Antibody mutations at a strand-and-loop site on a DUF2190 family protein

A surface rich in glycine, alanine, proline and valine poses a chemical problem: its side chains are small and nonpolar, and much of its hydrogen-bonding capacity lies in the backbone. An antibody Fv faces such a site here, on a DUF2190 family protein from Azospirillum. The structures, and whether each change helps or harms binding, are computed predictions that no measurement has confirmed.

Target sequence: MKGLLLATDDMGRCLDVIGVSDSRHTLVMAPGQGKTLPVPAGATMMLVNATANVWVQYDGPAAVPVVDDLGGGAPELNPGPRFIKGIAAIGISAAQACEVGVTFYRGGSL

Starting antibody: VH: EVQLQQSGAELVKPGASVKISCKASGYIFLKYNMNWVKQSRGKSLEWIGYIFPYNGATNYNQRFKGKATLTVDKSSSTAYIQLNSLTSEDSAVYYCARTGEGGTPELEYWGQGTSVTVSS VL: DIVMTQTTSSLSASLGDRVTISCRASQDIYHELNWYQQKPDGTVKLLLYYASNLQSGVPSRFSGSGSGTDYSLTISNLEPEDIATYYCQQTRRNPPTFGGGTKLEIK

This is the structural model for those sequences.
């Protein structure tokens, strides 16, 4: 797992990019299927990408929403990069078959 | 309370088809995959496949492709398995079973089973 | 397909005994293993999921352990209602497959 460091230009200014991490994981999802991925030790940031829409839950199973959920704890659709400090597991589900890539980073001195 | 109620026993002739129902109650039917499992007499369990009632998508064990067809009726919260071109090797007890929360693969709730006997 | 093997097909034990039922996978399954109980009347229920998590409503005398290819179900303080056949199931790879079952009888 790679530390999260911003790239810099020739003048030392930070760029809006993050490096490649070696903590990369793939899931193959069947329709309506849910899977739980344990968060690697020391991981503080997560990036998720998929070939179809995915729903992500934190420290719990994810379910495809089939009715309204206005309680504030619903799974997140296609999340962007997330700080996940204190999260032990990621739940992922999809309505359609798809492939999912999950990348983790650790925050050292940042 | 989650309940899965299956249709009654079937005695059928070789070459015929049979359709078994599984009526679900006590939960949101569309939210969970419905699985079907076969158990031949005195033998282990075989997973046939599942259907996701929300969109009708299916996932079959390759061994049962062409033999089994999974469908749902959303309005009655009922799942079905149709078995075609029956032979004596299709004689078994067939169970429906619902997955766990979040589509996790464990079979959390089971129907009572439906016996199918194929005889001449 | 992943082959699940329960080498003991039948097991006899006395009330109050500690019983262990083994299950072996043909390849690593990373704790993606469930245990089911089938009563003599054909009724099936989930006991344990993800190798060691106890299903709601299942007595605490049931426990699971193992890793890699080798897993086990332990019943402490055996009771008469535990007369059943016990199946393991892997869910690591499609199709999910079951072990051959272990029939538990009381002496």
């Amino acid at each position: 797992m790679k530390g999260l460091l911003l790239a810099t230009d020739d003048m030392g200014r930070c760029l809006d990019v993050i490096g490649v991490s070696d903590s990369r994981h793939t899931l193959v999802m069947a329709p309506g299927q849910g899977k739980t991925l344990p968060v690697p030790a020391g991981a503080t940031m997560m990036l998720v990408n998929a070939t179809a829409n995915v729903w992500v839950q934190y420290d719990g199973p994810a379910a495809v929403p089939v009715v309204d959920d206005l309680g504030g704890g619903a799974p997140e659709l296609n999340p962007g990069p997330r700080f996940i400090k204190g999260i032990a597991a990621i739940g992922i589900s999809a309505a359609q078959a798809c492939e999912v890539g999950v990348t983790f980073y650790r925050g050292g001195s940042l | 309370e989650v309940q899965l109620q299956q249709s009654g026993a079937e005695l059928v002739k070789p070459g015929a088809s049979v359709k078994i129902s599984c009526k679900a109650s006590g939960y949101i039917f569309l939210k969970y995959n419905m699985n079907w499992v076969k158990q031949s007499r005195g033998k282990s369990l075989e997973w046939i496949g599942y259907i996701f009632p929300y969109n009708g998508a299916t996932n079959y064990n390759q061994r049962f492709k062409g033999k089994a067809t999974l469908t749902v009726d959303k309005s009655s919260s009922t799942a079905y398995i149709q078995l075609n071109s029956l032979t004596s090797e299709d004689s078994a007890v067939y169970y429906c079973a619902r997955t766990g929360e979040g589509g996790t693969p464990e079979l959390e709730y089971w129907g009572q089973g439906t016996s199918v006997t194929v005889s001449s | 397909d992943i082959v699940m093997t329960q080498t003991t097909s039948s097991l006899s034990a006395s009330l109050g005994d500690r019983v262990t039922i083994s299950c072996r996978a043909s390849q690593d399954i990373y704790h993606e293993l469930n245990w089911y109980q089938q009563k003599p009347d054909g009724t099936v229920k989930l006991l344990l999921y993800y190798a060691s998590n106890l299903q709601s409503g299942v007595p605490s005398r049931f426990s699971g352990s193992g890793s890699g290819t080798d897993y086990s179900l332990t019943i402490s303080n055996l009771e008469p209602e535990d007369i059943a056949t016990y199946y393991c199931q892997q869910t690591r790879r499609n199709p999910p497959t079951f072990g051959g079952g272990t029939k538990l009888e009381i002496k």

Residues are numbered sequentially along each chain, without an antibody numbering scheme. Each step is compared with the parent, the best design so far.

1. Heavy-chain G103N and light-chain S52G enter together. The heavy-chain glycine, in CDR-H3, makes a backbone-to-backbone hydrogen bond with target G34; the light-chain serine has no lasting contact. The pair is favored by the calculation and carried forward. Heavy-chain N103 keeps that bond, adds one to the backbone of target G32, and rests against G32 and Q33, although some contacts elsewhere lapse. Light-chain G52 stays clear of the target. A short amide suits exposed backbone, so the asparagine is the likelier contributor, but it is not tested alone.

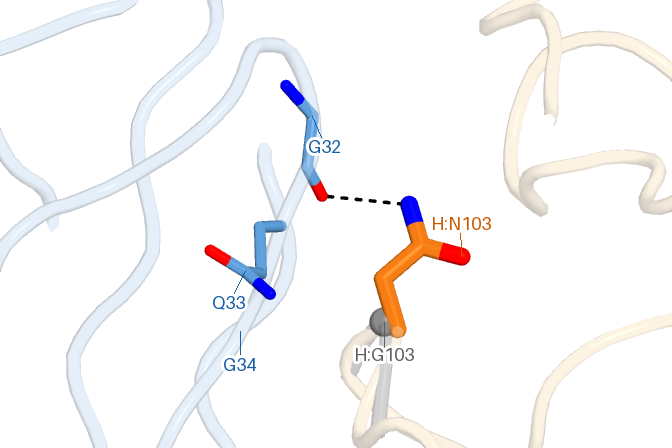
Heavy-chain G103N beside target G32, Q33 and G34, with the old side chain gray, the new one orange and target residues blue. The close-ups each come from a single predicted structure, whose polar contacts are dashed; some don't hold up in repeat predictions, and the text doesn't count them.

2. Heavy-chain F52R replaces a CDR-H2 ring that lies against target G32, V64 and A95. The calculation strongly disfavors it. The arginine retains only G32, and the losses spread: heavy-chain L30 and Y54 leave target V66 and V64, respectively, and heavy-chain N55 loses its hydrogen bond to the target A95 backbone. A flexible, charged side chain probably cannot replace the ring on this nonpolar patch.

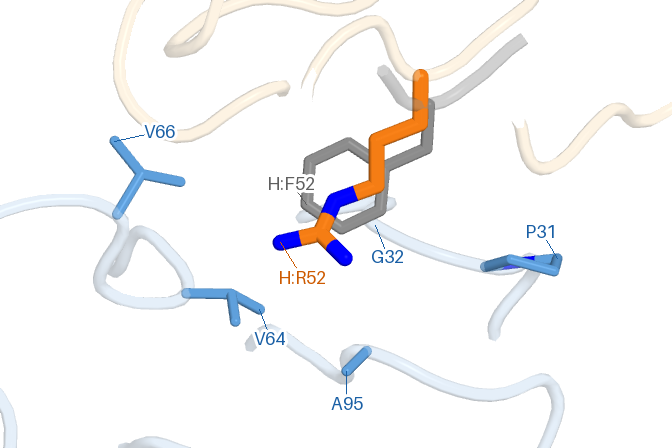
Heavy-chain F52R with target P31, G32, V64, V66 and A95.

3. Heavy-chain A57G removes a CDR-H2 methyl group that touches target P31. This mutation is favored and joins the parent. The glycine only grazes P31, but heavy-chain F52 now reaches that proline and heavy-chain N33 bonds to the target G32 backbone. Heavy-chain Y54 and N103 release target V64 and Q33, respectively. The smaller residue may let the loop settle more comfortably around the proline.

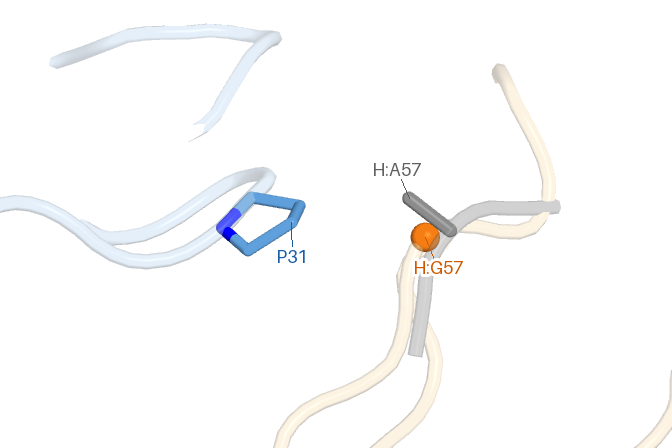
Heavy-chain A57G next to target P31.

4. Heavy-chain Y50R exchanges a CDR-H2 tyrosine that hydrogen-bonds to the backbone of target P31. The result is disfavored by the calculation. The arginine merely brushes target A30 and Q33, while heavy-chain N33 shifts its bond from target G32 to P31. Arginine has donors to spare, but the rigid tyrosine presumably places its hydroxyl more precisely.

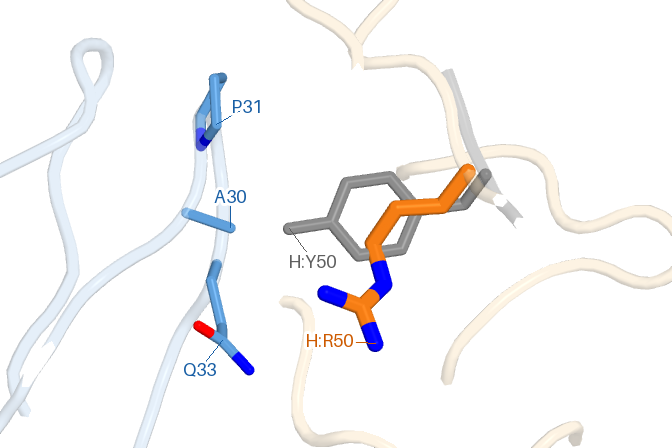
Heavy-chain Y50R with target A30, P31 and Q33.

5. Heavy-chain N33L and Y54L act on an asparagine bonded to the target G32 backbone and a tyrosine resting on target V66. The calculation is indifferent to the pair, and the parent stays. Each leucine makes nonpolar contact with its predecessor's partner. Neither the hydrogen bond nor the ring appears essential, though opposing effects could cancel.

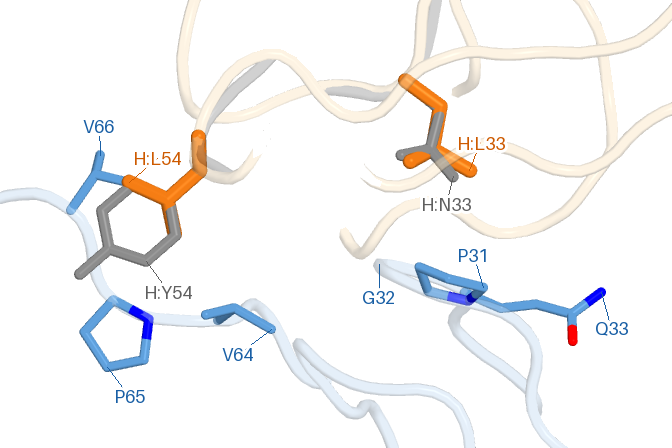
Heavy-chain N33L and Y54L near target G32, V64 and V66.

6. Heavy-chain L30E, K31G and E101Y are combined. The leucine and lysine, in CDR-H1, both contact target V66, and the CDR-H3 glutamate lies against target P61. Favored by the calculation, all three pass into the parent. Heavy-chain E30 and G31 scarcely reach V66, whereas heavy-chain Y101 covers both P61 and A63. Heavy-chain N103 regains target Q33, and heavy-chain N33 loses its bond to target G32. A ring plausibly suits proline and alanine better than a carboxylate does, but the gain cannot be assigned to one mutation.

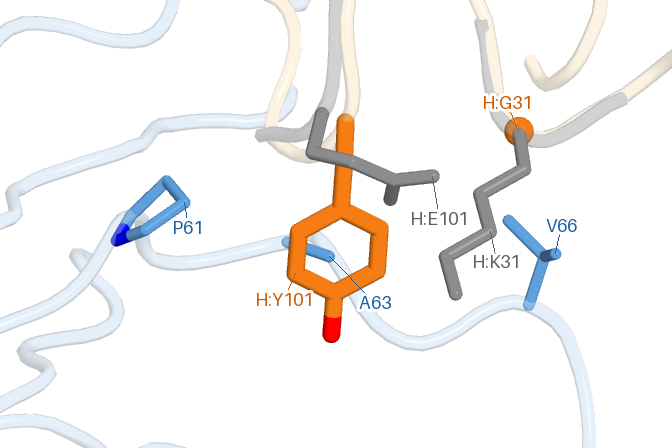
Heavy-chain E101Y and K31G with target P61, A63 and V66.

7. Heavy-chain N103Y enlarges the residue that touches target G32 and Q33 and bonds to the backbone at G32 and G34. It is heavily disfavored. The tyrosine spreads over target G32, Q33, G34, A63 and S93 and bonds to the V64 backbone, but the asparagine's hydrogen bonds are gone. Broader contact apparently does not compensate for a close polar fit to the strand.

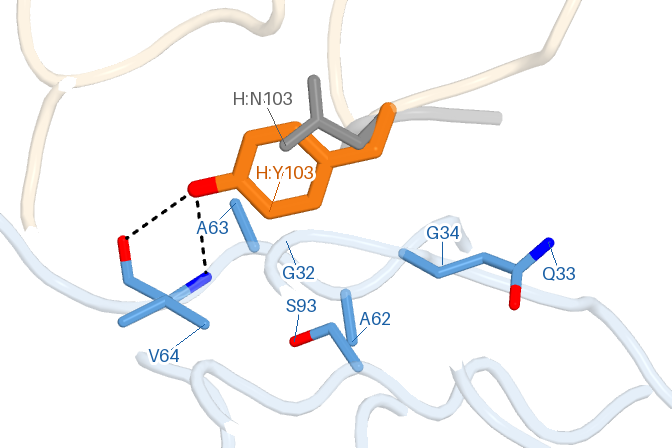
Heavy-chain N103Y among target G32, Q33, G34, A63, V64 and S93.

8. Heavy-chain G31N, F52H and N103P alter, in turn, a glycine just reaching target V66, the ring on target P31, G32, V64 and A95, and the asparagine bonded to target G32 and G34. The calculation disfavors the set by a wide margin and finds no reliable binding arrangement. Proline lacks both a backbone NH and a side-chain amide, and histidine is more polar than phenylalanine. Either could matter, but their effects are not separated.

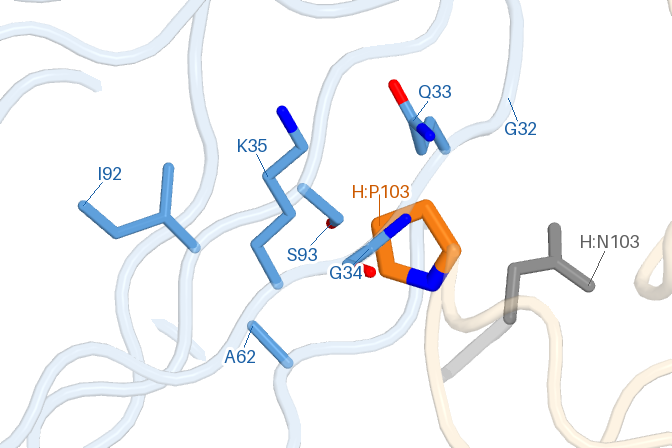
Heavy-chain N103P laid onto the parent's pose, near target G32, Q33 and G34.

9. Heavy-chain P105D and E106Y accompany the light-chain reversion G52S. The proline skims target G34, and the other two residues have no persistent contact. The combination is neither favored nor disfavored, and is not kept. Heavy-chain D105 gains a hydrogen bond to target Q33, while heavy-chain Y106 and light-chain S52 remain apart from the target. A peripheral bond may gain little over contact with water. The result also fits a minor role for the light-chain mutation in step 1.

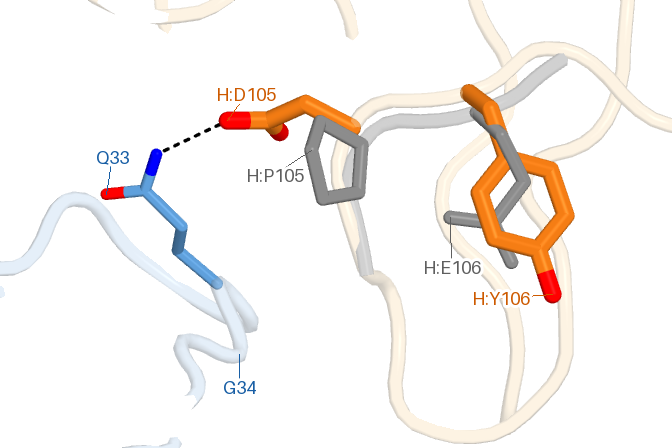
Heavy-chain P105D and E106Y with target Q33 and G34.

10. Heavy-chain Y101Q and G102Y move the tyrosine one place along CDR-H3. In the parent it covers target P61 and A63, while the glycine lightly touches target G34, P61, A62, A63 and S93. The move is disfavored. Heavy-chain Y102 takes over P61 and A63 and heavy-chain Q101 disengages, while heavy-chain N103 loses target Q33 and its backbone bond to G34. Covering the same patch from the next position seems to displace the loop from the strand.

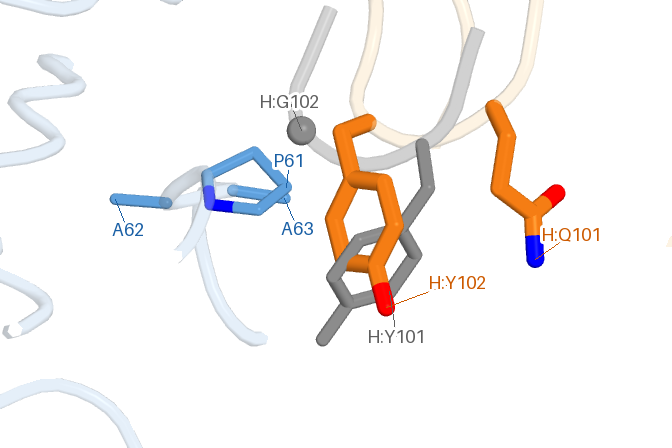
Heavy-chain G102Y and Y101Q with target P61, A62 and A63.

11. Heavy-chain N33V and G102E replace an asparagine that now only skirts target P31, G32 and Q33, and the glycine near target P61 to A63. The calculation disfavors this pair. The valine meets G32 and the glutamate meets P61 and A63, but heavy-chain Y101 loses A63 and heavy-chain N103 no longer rests against G32 or Q33. A side chain at heavy-chain position 102 may crowd its neighbors, although the valine could share responsibility.

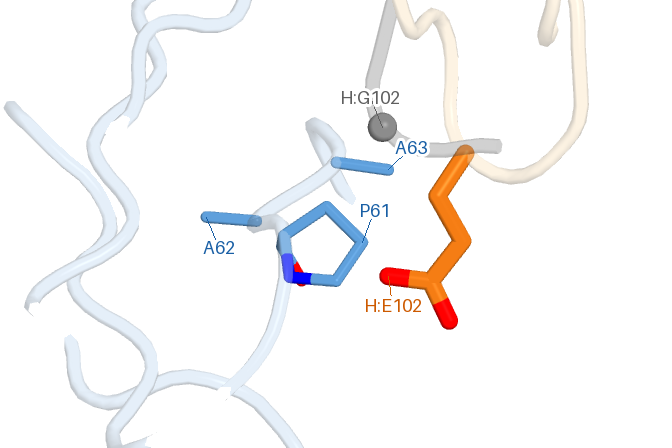
Heavy-chain G102E beside target P61, A62 and A63.

12. Heavy-chain F52H, G102N and T104S change the ring on the patch around target V64, the glycine near target A62, and a threonine glancing target G34, T36 and P61. The variant is sharply disfavored, and its placement on the target is uncertain. There are no dependable contacts to explain this, though both the phenylalanine and the glycine are also replaced in earlier disfavored variants.

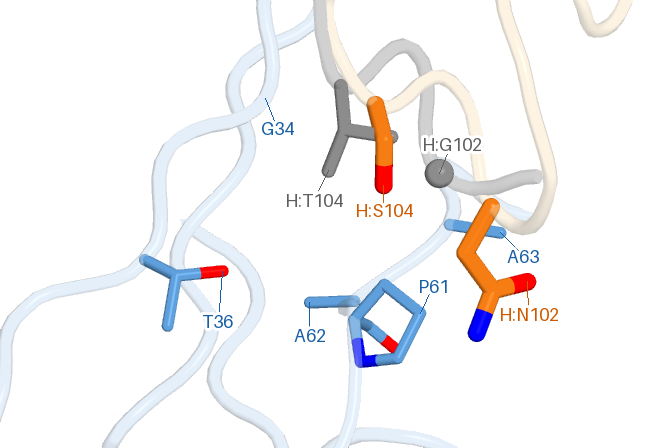
Heavy-chain G102N and T104S laid onto the parent's pose, near target G34, T36, P61, A62 and A63.

13. Heavy-chain F52L, Y54R and G102I replace the ring spanning target P31, G32, V64 and A95, the tyrosine on target V66, and the glycine beside target P61 to A63. These are strongly disfavored together, with no trustworthy model of the complex. Leucine may lack the ring's breadth, arginine puts charge beside valine, and isoleucine may crowd CDR-H3; the step cannot distinguish these explanations.

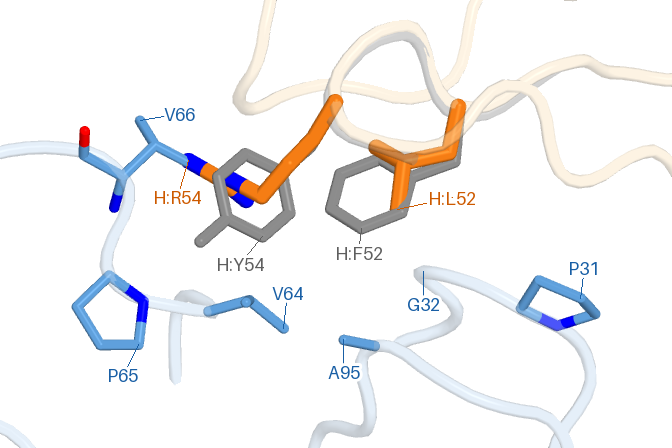
Heavy-chain F52L and Y54R laid onto the parent's pose, near target P31, G32, V64, V66 and A95.

14. Heavy-chain Y101F removes the hydroxyl from the ring lying on target P61 and A63. The calculation shows no preference, so the tyrosine remains. Phenylalanine keeps the same contacts, which suggests that the ring does the work here and the hydroxyl is dispensable.

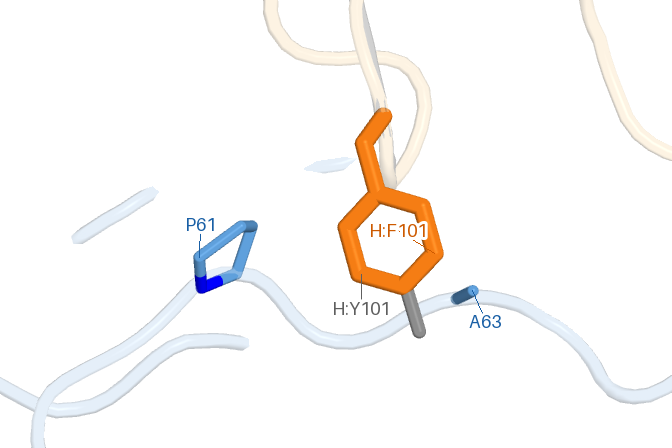
Heavy-chain Y101F against target P61 and A63.

15. Heavy-chain G31L and G57E add side chains to glycines that lie just within reach of target V66 and P31, respectively. The pair is greatly disfavored, and no convincing bound arrangement emerges. Since even alanine fares worse than glycine at heavy-chain position 57, a large, charged glutamate is a plausible cause, but the leucine cannot be excluded.

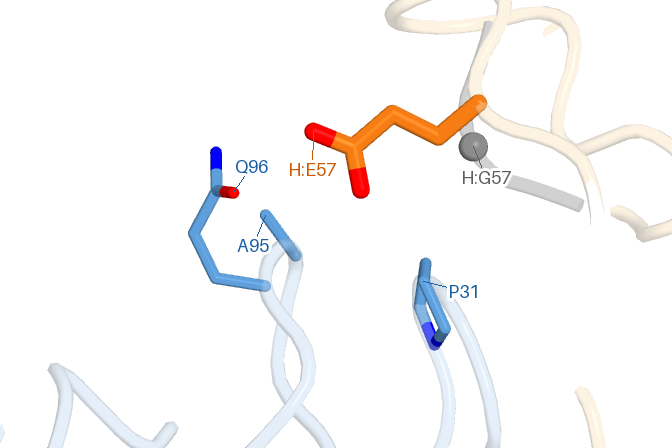
Heavy-chain G57E with target P31, A95 and Q96.

16. Heavy-chain G31P and Y50W replace the glycine near target V66 and the tyrosine bonded to the target P31 backbone. The calculation favors the parent over this variant. The proline contacts V66, and the tryptophan preserves a bond to P31 while adding contact with target A30 and Q33. Heavy-chain I28, however, loses target V67. Proline may distort CDR-H1, or tryptophan may fit less well, but the contacts do not settle the matter.

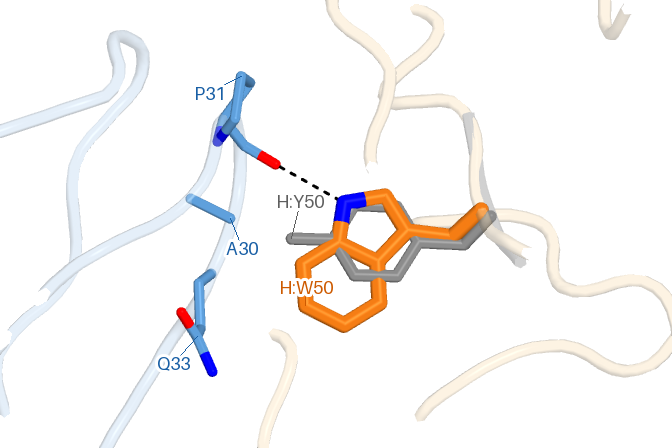
Heavy-chain Y50W with target A30, P31 and Q33.

The best design is the one from step 6, carrying heavy-chain L30E, K31G, A57G, E101Y and G103N and light-chain S52G. The calculation strongly favors it over the starting antibody and models its interface with confidence.

Best design: VH: EVQLQQSGAELVKPGASVKISCKASGYIFEGYNMNWVKQSRGKSLEWIGYIFPYNGGTNYNQRFKGKATLTVDKSSSTAYIQLNSLTSEDSAVYYCARTGYGNTPELEYWGQGTSVTVSS VL: DIVMTQTTSSLSASLGDRVTISCRASQDIYHELNWYQQKPDGTVKLLLYYAGNLQSGVPSRFSGSGSGTDYSLTISNLEPEDIATYYCQQTRRNPPTFGGGTKLEIK

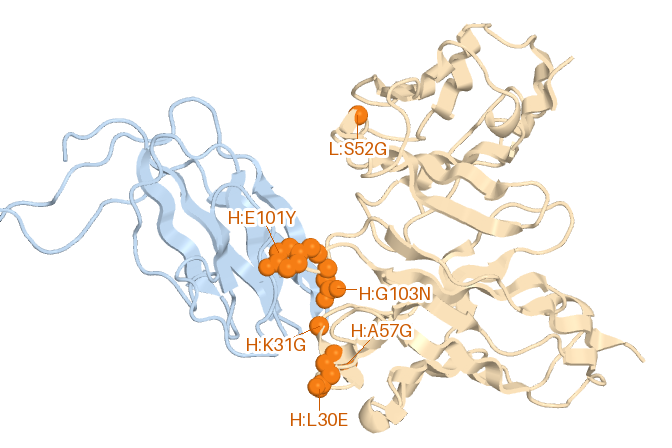
The whole final complex, with the target pale blue, the antibody pale orange and side chains that differ from the start as orange spheres.

The predictions favor a heavy chain that places rings on the target's nonpolar patches and well-positioned polar groups on its backbone. Heavy-chain F52 covers target P31, G32, V64 and A95, and tyrosine or phenylalanine at heavy-chain position 101 covers target P61 and A63. Heavy-chain N103 bonds to the backbone at target G32 and G34, Y50 at P31, and N55 at A95. Around these, heavy-chain I28, Y54 and N59 contact target V67, V66 and A30, respectively; of these three, only Y54 is varied, and leucine appears tolerable there.

Glycine is favored at heavy-chain position 57 and, on the evidence of combined mutations only, at 102. The predictions argue against arginine at heavy-chain positions 50 and 52, a bulky ring at 103, and added contacts that come at the cost of CDR-H3's hold on the target strand.